A nanobody against a MarR family regulator

We start with a nanobody that is modelled with all three CDR loops resting on the helices and strands of its target, a MarR family EPS-associated transcriptional regulator from Pseudomonadota.

The target sequence: MTTRRQTANDDTLFWTLKLLQENPGVTQRTLAKEVGINVSSINFCLKALVEKGWIKMGNFSKNPDKLSYAYLLTPTGVAEKAALTRRFLQRKMAEYEKLREEIEALQLEAGQPSTSTPAKPGL

The starting nanobody: EVQLVESGGGVVQPGGSLRLSCVASRITVSNYWMAWYRQTPGNQRDWLATIDFSGSIYYADSVKGRFTVSRDNAKNTVYLQMNSLRPEDTALYYCRDLDGDYWGQGTLVTVSS

This is the structural model for those sequences.
Amino acid sequence: MTTRRQTANDDTLFWTLKLLQENPGVTQRTLAKEVGINVSSINFCLKALVEKGWIKMGNFSKNPDKLSYAYLLTPTGVAEKAALTRRFLQRKMAEYEKLREEIEALQLEAGQPSTSTPAKPGL
Amino acid sequence: EVQLVESGGGVVQPGGSLRLSCVASRITVSNYWMAWYRQTPGNQRDWLATIDFSGSIYYADSVKGRFTVSRDNAKNTVYLQMNSLRPEDTALYYCRDLDGDYWGQGTLVTVSS
Repeated sequence: MTTRRQTANDDTLFWTLKLLQENPGVTQRTLAKEVGINVSSINFCLKALVEKGWIKMGNFSKNPDKLSYAYLLTPTGVAEKAALTRRFLQRKMAEYEKLREEIEALQLEAGQPSTSTPAKPGL
Repeated sequence: EVQLVESGGGVVQPGGSLRLSCVASRITVSNYWMAWYRQTPGNQRDWLATIDFSGSIYYADSVKGRFTVSRDNAKNTVYLQMNSLRPEDTALYYCRDLDGDYWGQGTLVTVSS
């Protein structure tokens, strides 16, 4: 299981990009909650994504008291998210296969015979 | 738990200048979108300007060219330099953390002849 850190690792980058693509106006605090890491780590991740050129910040010209910013994936960011998605899926599939094999081995070792109740004597 | 404290308001003549300060605690201003708003009696708060964590700055048309936002990261402070002040600029001025929706208590600016 990959441990979470205040560094921008592949899993954090993947989830952050996914959430930004779905909701560009999301706050850093909401991102942190959804990704399951602290706000400082999200801030580090967003700065890294801007530095890499994978996201950019958009502005709004609207005048209400609403938030007037968004985090937008660049074409490079979209391409890199696709690569991250594929790697993430590959890792999850490998984990699934290992778990499936382990369960099968344990089932066999436990002698998963039916513990059926003997038929009543009708005998 | 986040606190924003505005200061630098006061009474000034038309055409004068003022510099407002917003000192933050429990957040680092360079990590967030920080904004200035103002409110006149009987009206909703008007957005004036925003600085994002990359340092890009956005202004409302009503203040563009007269107001300037800046940031001092060492002091964890955002500034609003207001020049060529007009009576219409009389208002309570607020600093806001757009991400956490935290507001300061405001600093009063009065422009009177």

Numbering runs sequentially along each chain and follows no antibody scheme. All structures and effects on binding here are computed by a model rather than measured.

In CDR1, N31 hydrogen-bonds to target Q28, N43 and K47, Y32 leans on target Q28, and W33 lies against target M57 and Y69 while hydrogen-bonding to Y71. In CDR2, D52 meets target M57, and F53 reaches target K47, M57 and Y71. CDR3 sets L98 against target Y69, while D97 and D99 both form salt bridges with target R29. Each step is compared with the best design so far, the parent sequence.

We begin with Y58->Q in CDR2, and predicted binding is weaker. The tyrosine rests against N59 on a target strand, and a flexible glutamine may be a poor substitute for its flat ring. The model cannot place this variant reliably, so its new contacts are unknown.

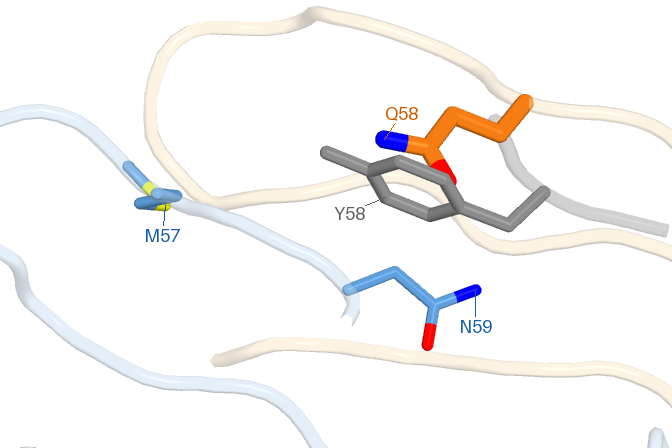
Y58->Q near target M57 and N59, with the old side chain gray, the new one orange and target residues blue. These views use one predicted model apiece and draw its polar contacts as dashes; only those that persist from model to model count as bonds in the text.

With I27->W in CDR1, the nanobody is predicted to bind more weakly. The isoleucine only grazes target R29, and the variant has no dependable pose, so the contacts do not explain the loss.

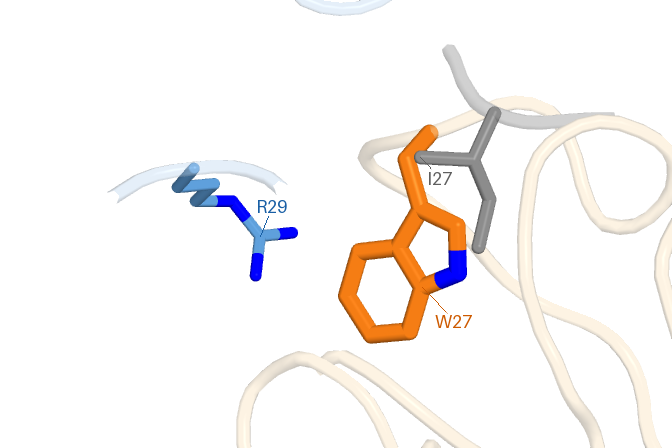
I27->W beside target R29.

Combining Y58->T in CDR2 with D97->V and L98->F in CDR3 makes the modelled interface deteriorate. The ring against target N59 and the charge paired with target R29 both go, and the residue facing target Y69 grows. No clear pose emerges, and we cannot divide the blame.

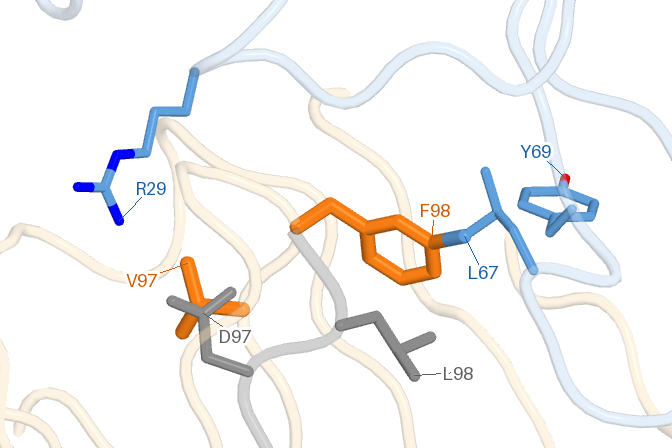
L98->F and D97->V with target R29, L67 and Y69.

Next come T50->N and D52->E in CDR2 with D99->F in CDR3, and predicted binding is far weaker. T50 has no lasting contact and D52 touches target M57, while D99 engages target T27, the Q28 backbone and R29. Phenylalanine cannot reproduce those polar bonds, a plausible cause, though it is not tested alone and the variant's placement is uncertain.

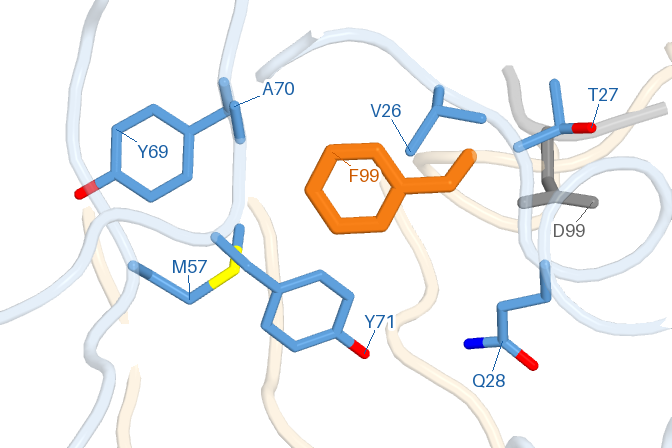
D99->F with target residues including T27, Q28 and Y69.

N31->Q leaves the nanobody less likely to bind, by the model. Asparagine fits against target N43 and hydrogen-bonds to K47 on the same helix. Glutamine keeps the amide but yields no settled pose, suggesting that side-chain length matters here.

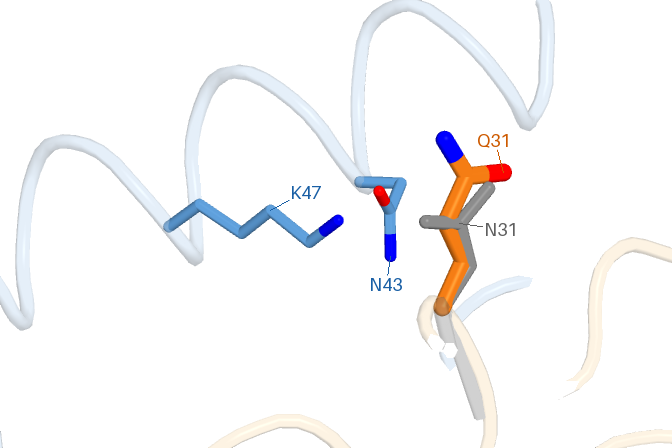
N31->Q laid onto the earlier design's pose, beside target N43 and K47.

D97->A on its own makes predicted binding much weaker. Alanine cannot form the salt bridge with target R29, and the model no longer places the nanobody with confidence. That charge pair probably helps anchor the starting design, which is still our parent sequence.

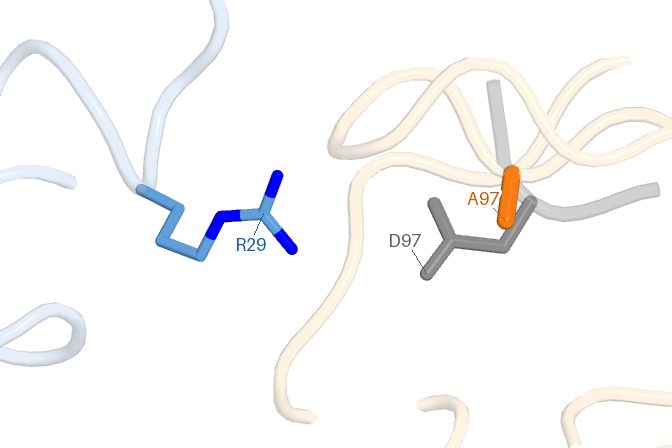
D97->A beside target R29.

With Y32->F in CDR1, the nanobody is predicted to bind much more tightly. The ring keeps its contact with target Q28 and now also meets V39, a nonpolar neighbour that may prefer it without the hydroxyl. The whole pose shifts: framework W47 settles against the target loop at D65, K66 and L67, while D99 gives up its salt bridge with target R29. Removing a single hydroxyl can thus rearrange distant contacts. This variant becomes the parent sequence.

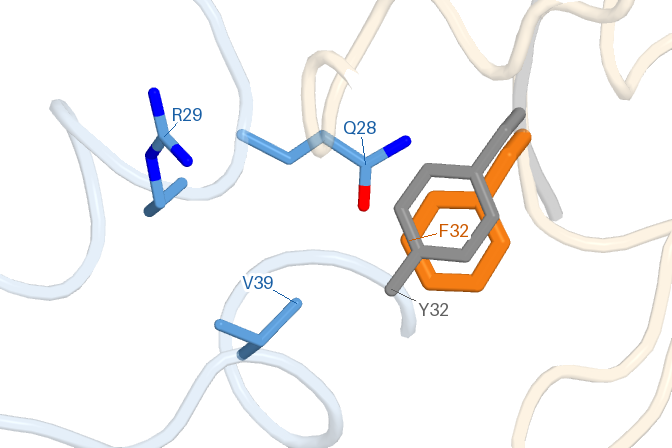
Y32->F with target Q28, R29 and V39.

After I57->T in CDR2, the modelled interface deteriorates sharply. Neither side chain holds a steady contact with the target, yet W47 and A60 lose touch with target D65, and Y58 with target G58. The effect appears to be indirect.

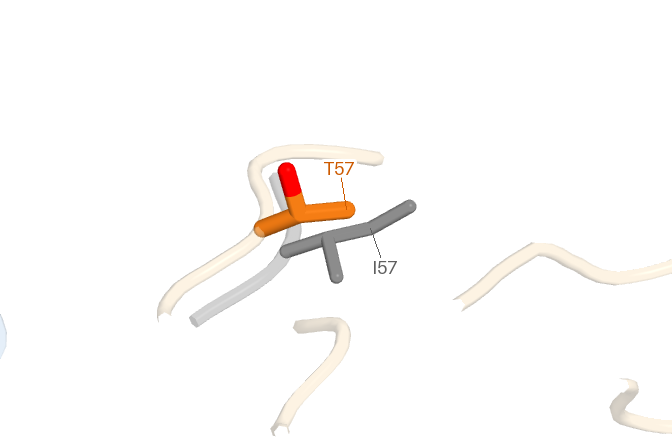
I57->T, with no target residue close enough to be drawn.

F53->W in CDR2 leaves predicted binding about the same. Phenylalanine now lies against target L46, K47, M57 and Y71, and tryptophan keeps these and adds V50. Elsewhere, D99 gains a backbone hydrogen bond to target T27, while W33 loses its packing against target Y71. The gains and losses may cancel, and the parent sequence keeps F53.

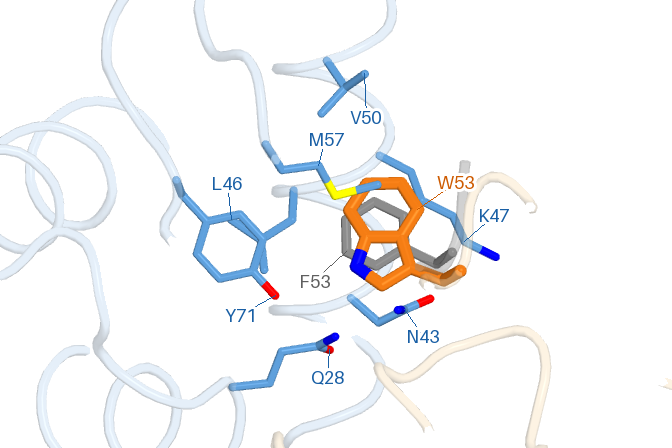
F53->W among target L46, K47, V50, M57 and Y71.

The mutation W33->F in CDR1 makes the nanobody far less likely to bind, by the model. The smaller ring still touches target M57, Y69 and Y71, but it misses G58 and lacks the indole NH that can hydrogen-bond to Y71. Framework D61 and S62 also lose hydrogen bonds to target P64 and D65. Being aromatic is apparently not enough here.

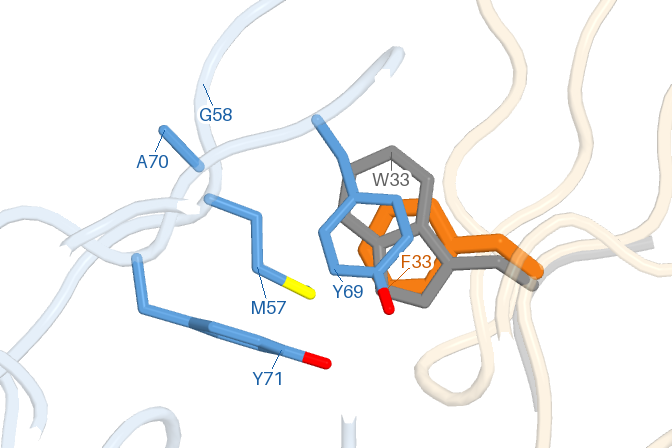
W33->F against target M57, G58, Y69 and Y71.

Now we combine S54->A and I57->T in CDR2 with G100->N in CDR3, and the modelled interface improves. Position 54 only brushes target M57 before and after, and position 57 still has no steady contact. Where glycine scarcely reaches target R29, N100 makes a backbone hydrogen bond to it. D99 also gains a hydrogen bond to target Y69, while W33 loses packing against target Y71. The new bonds may help, but no single mutation can take the credit. Notice that I57->T, so costly alone, is accommodated in this company. All three mutations pass into the parent sequence.

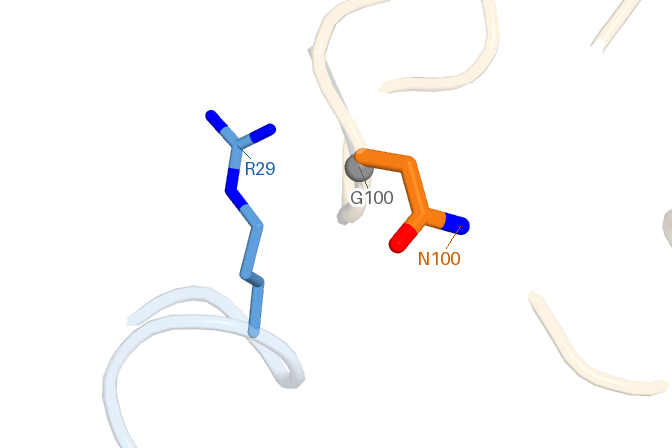
G100->N beside target R29.

From there, F53->V gives far weaker predicted binding. The parent's ring spans target L46, K47 and V50 on a helix and M57 and Y71 on the strands. Valine is hydrophobic but probably too short to bridge them, and no reliable pose is found.

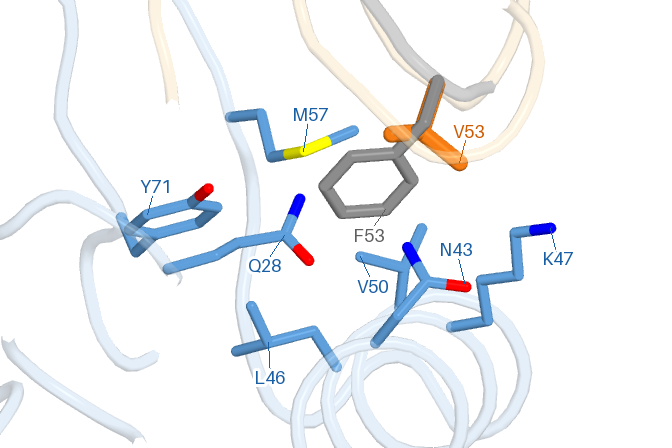
F53->V laid onto the earlier design's pose, among target L46, K47, V50, M57 and Y71.

When F53->V comes with D99->H and D101->W in CDR3, the nanobody is again predicted to bind much more weakly. Besides the ring, it loses the aspartate that hydrogen-bonds to target Q28 and Y69, whereas D101 only skims target R29. The pose is unresolved, and since F53->V is so damaging alone, we learn little about the other two.

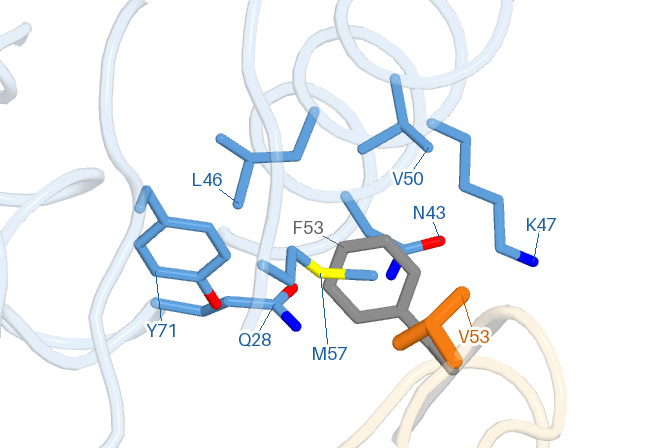
F53->V in the combined variant, laid onto the earlier design's pose near target L46, V50, M57 and Y71.

With F53->N, the modelled interface deteriorates greatly. A small polar amide seems ill suited to the largely nonpolar patch around target L46, V50 and M57, and the model finds no convincing placement.

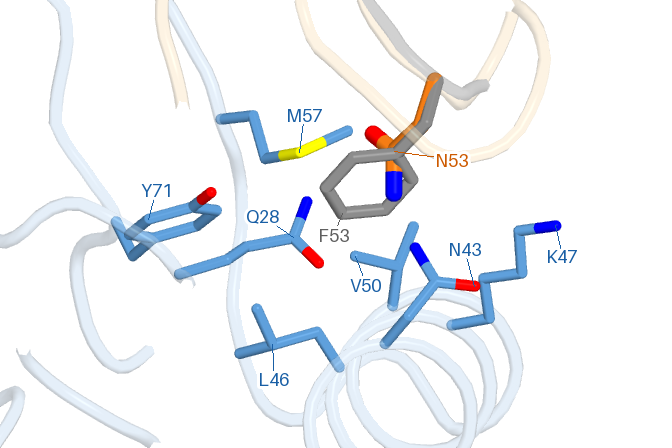
F53->N laid onto the earlier design's pose, facing target L46, V50, M57 and Y71.

F32->G makes binding far less likely, by the model. It deletes the ring lying against target Q28 and V39, and leaves the pose uncertain. Glycine may also loosen CDR1, right between the contacts made by N31 and W33.

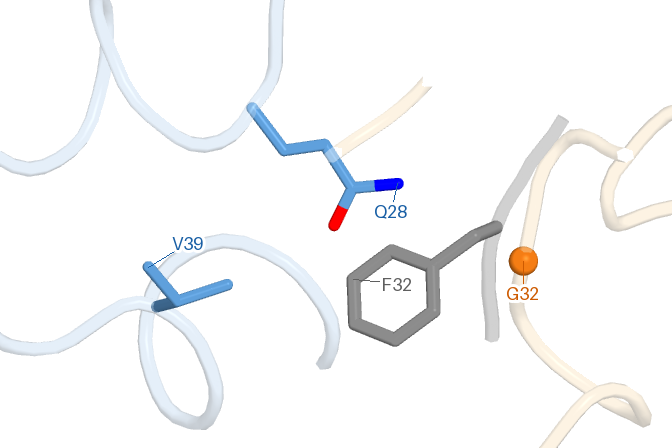
F32->G laid onto the earlier design's pose, beside target Q28 and V39.

For W33->Q, predicted binding is much weaker. Tryptophan covers target M57, G58 and Y69 and hydrogen-bonds to Y71. Glutamine can donate a hydrogen bond too, but it gives no trustworthy pose. Taken with the phenylalanine result, this suggests that the site needs both a broad ring and a donor.

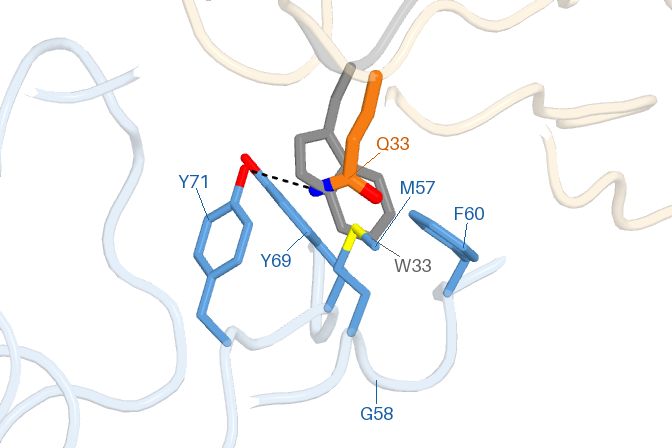
W33->Q with target M57, G58, Y69 and Y71.

The step combining F53->L, L98->N and N100->D is predicted to bind far more weakly. It replaces the CDR2 ring, the CDR3 leucine against target L67 and Y69, and the asparagine with a backbone hydrogen bond to target R29. Lost nonpolar contact is a reasonable explanation, but without a firm pose or separate tests we cannot apportion it.

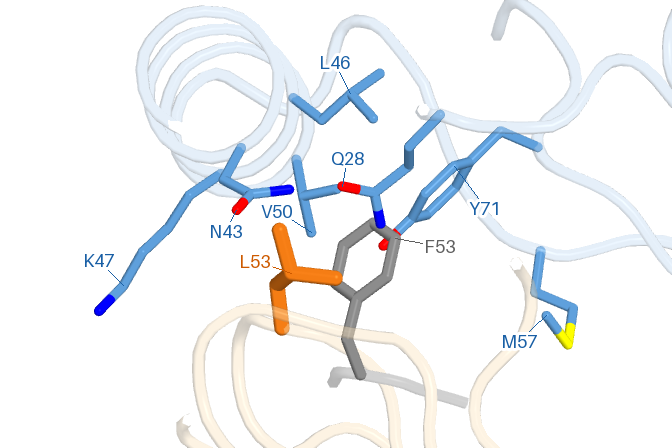
F53->L laid onto the earlier design's pose, among target L46, K47, V50, M57 and Y71.

The best design overall therefore carries Y32->F, S54->A, I57->T and G100->N. It is predicted to bind much more tightly than the starting nanobody, with moderate confidence in the modelled interface.

Its sequence: EVQLVESGGGVVQPGGSLRLSCVASRITVSNFWMAWYRQTPGNQRDWLATIDFAGSTYYADSVKGRFTVSRDNAKNTVYLQMNSLRPEDTALYYCRDLDNDYWGQGTLVTVSS

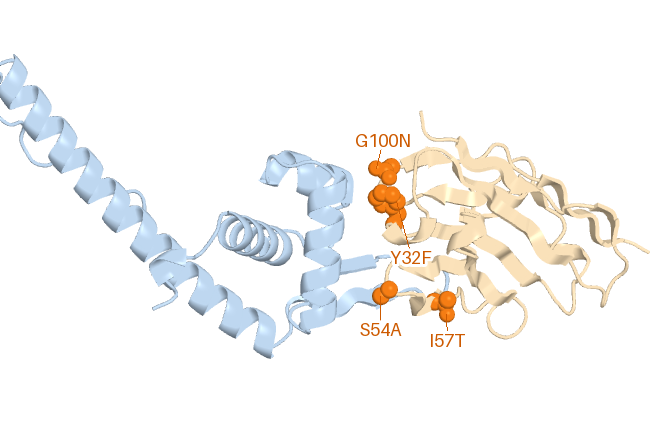
The whole final complex, with the target pale blue, the binder pale orange and side chains that differ from the start as orange spheres.

So what does this target want from a binder? The predictions favor an aromatic core: phenylalanine at 32 against target Q28 and V39, tryptophan at 33 on the target strands, and a large ring at 53, where phenylalanine and tryptophan do about equally well. Y58 and L98 extend the packing, and framework W47, A60, D61 and S62 meet the target loop from P64 to L67.

Around that core, they favor short polar side chains: asparagine at 31 and, on evidence from combined mutations only, aspartate at 99 and asparagine at 100, near target Q28 and R29. D97 matters in the starting pose, although its salt bridge is not among the final contacts. The predictions argue against shrinking the core rings, lengthening N31, putting tryptophan at 27 or glutamine at 58, and assuming that a position without target contacts, such as 57, is free to change.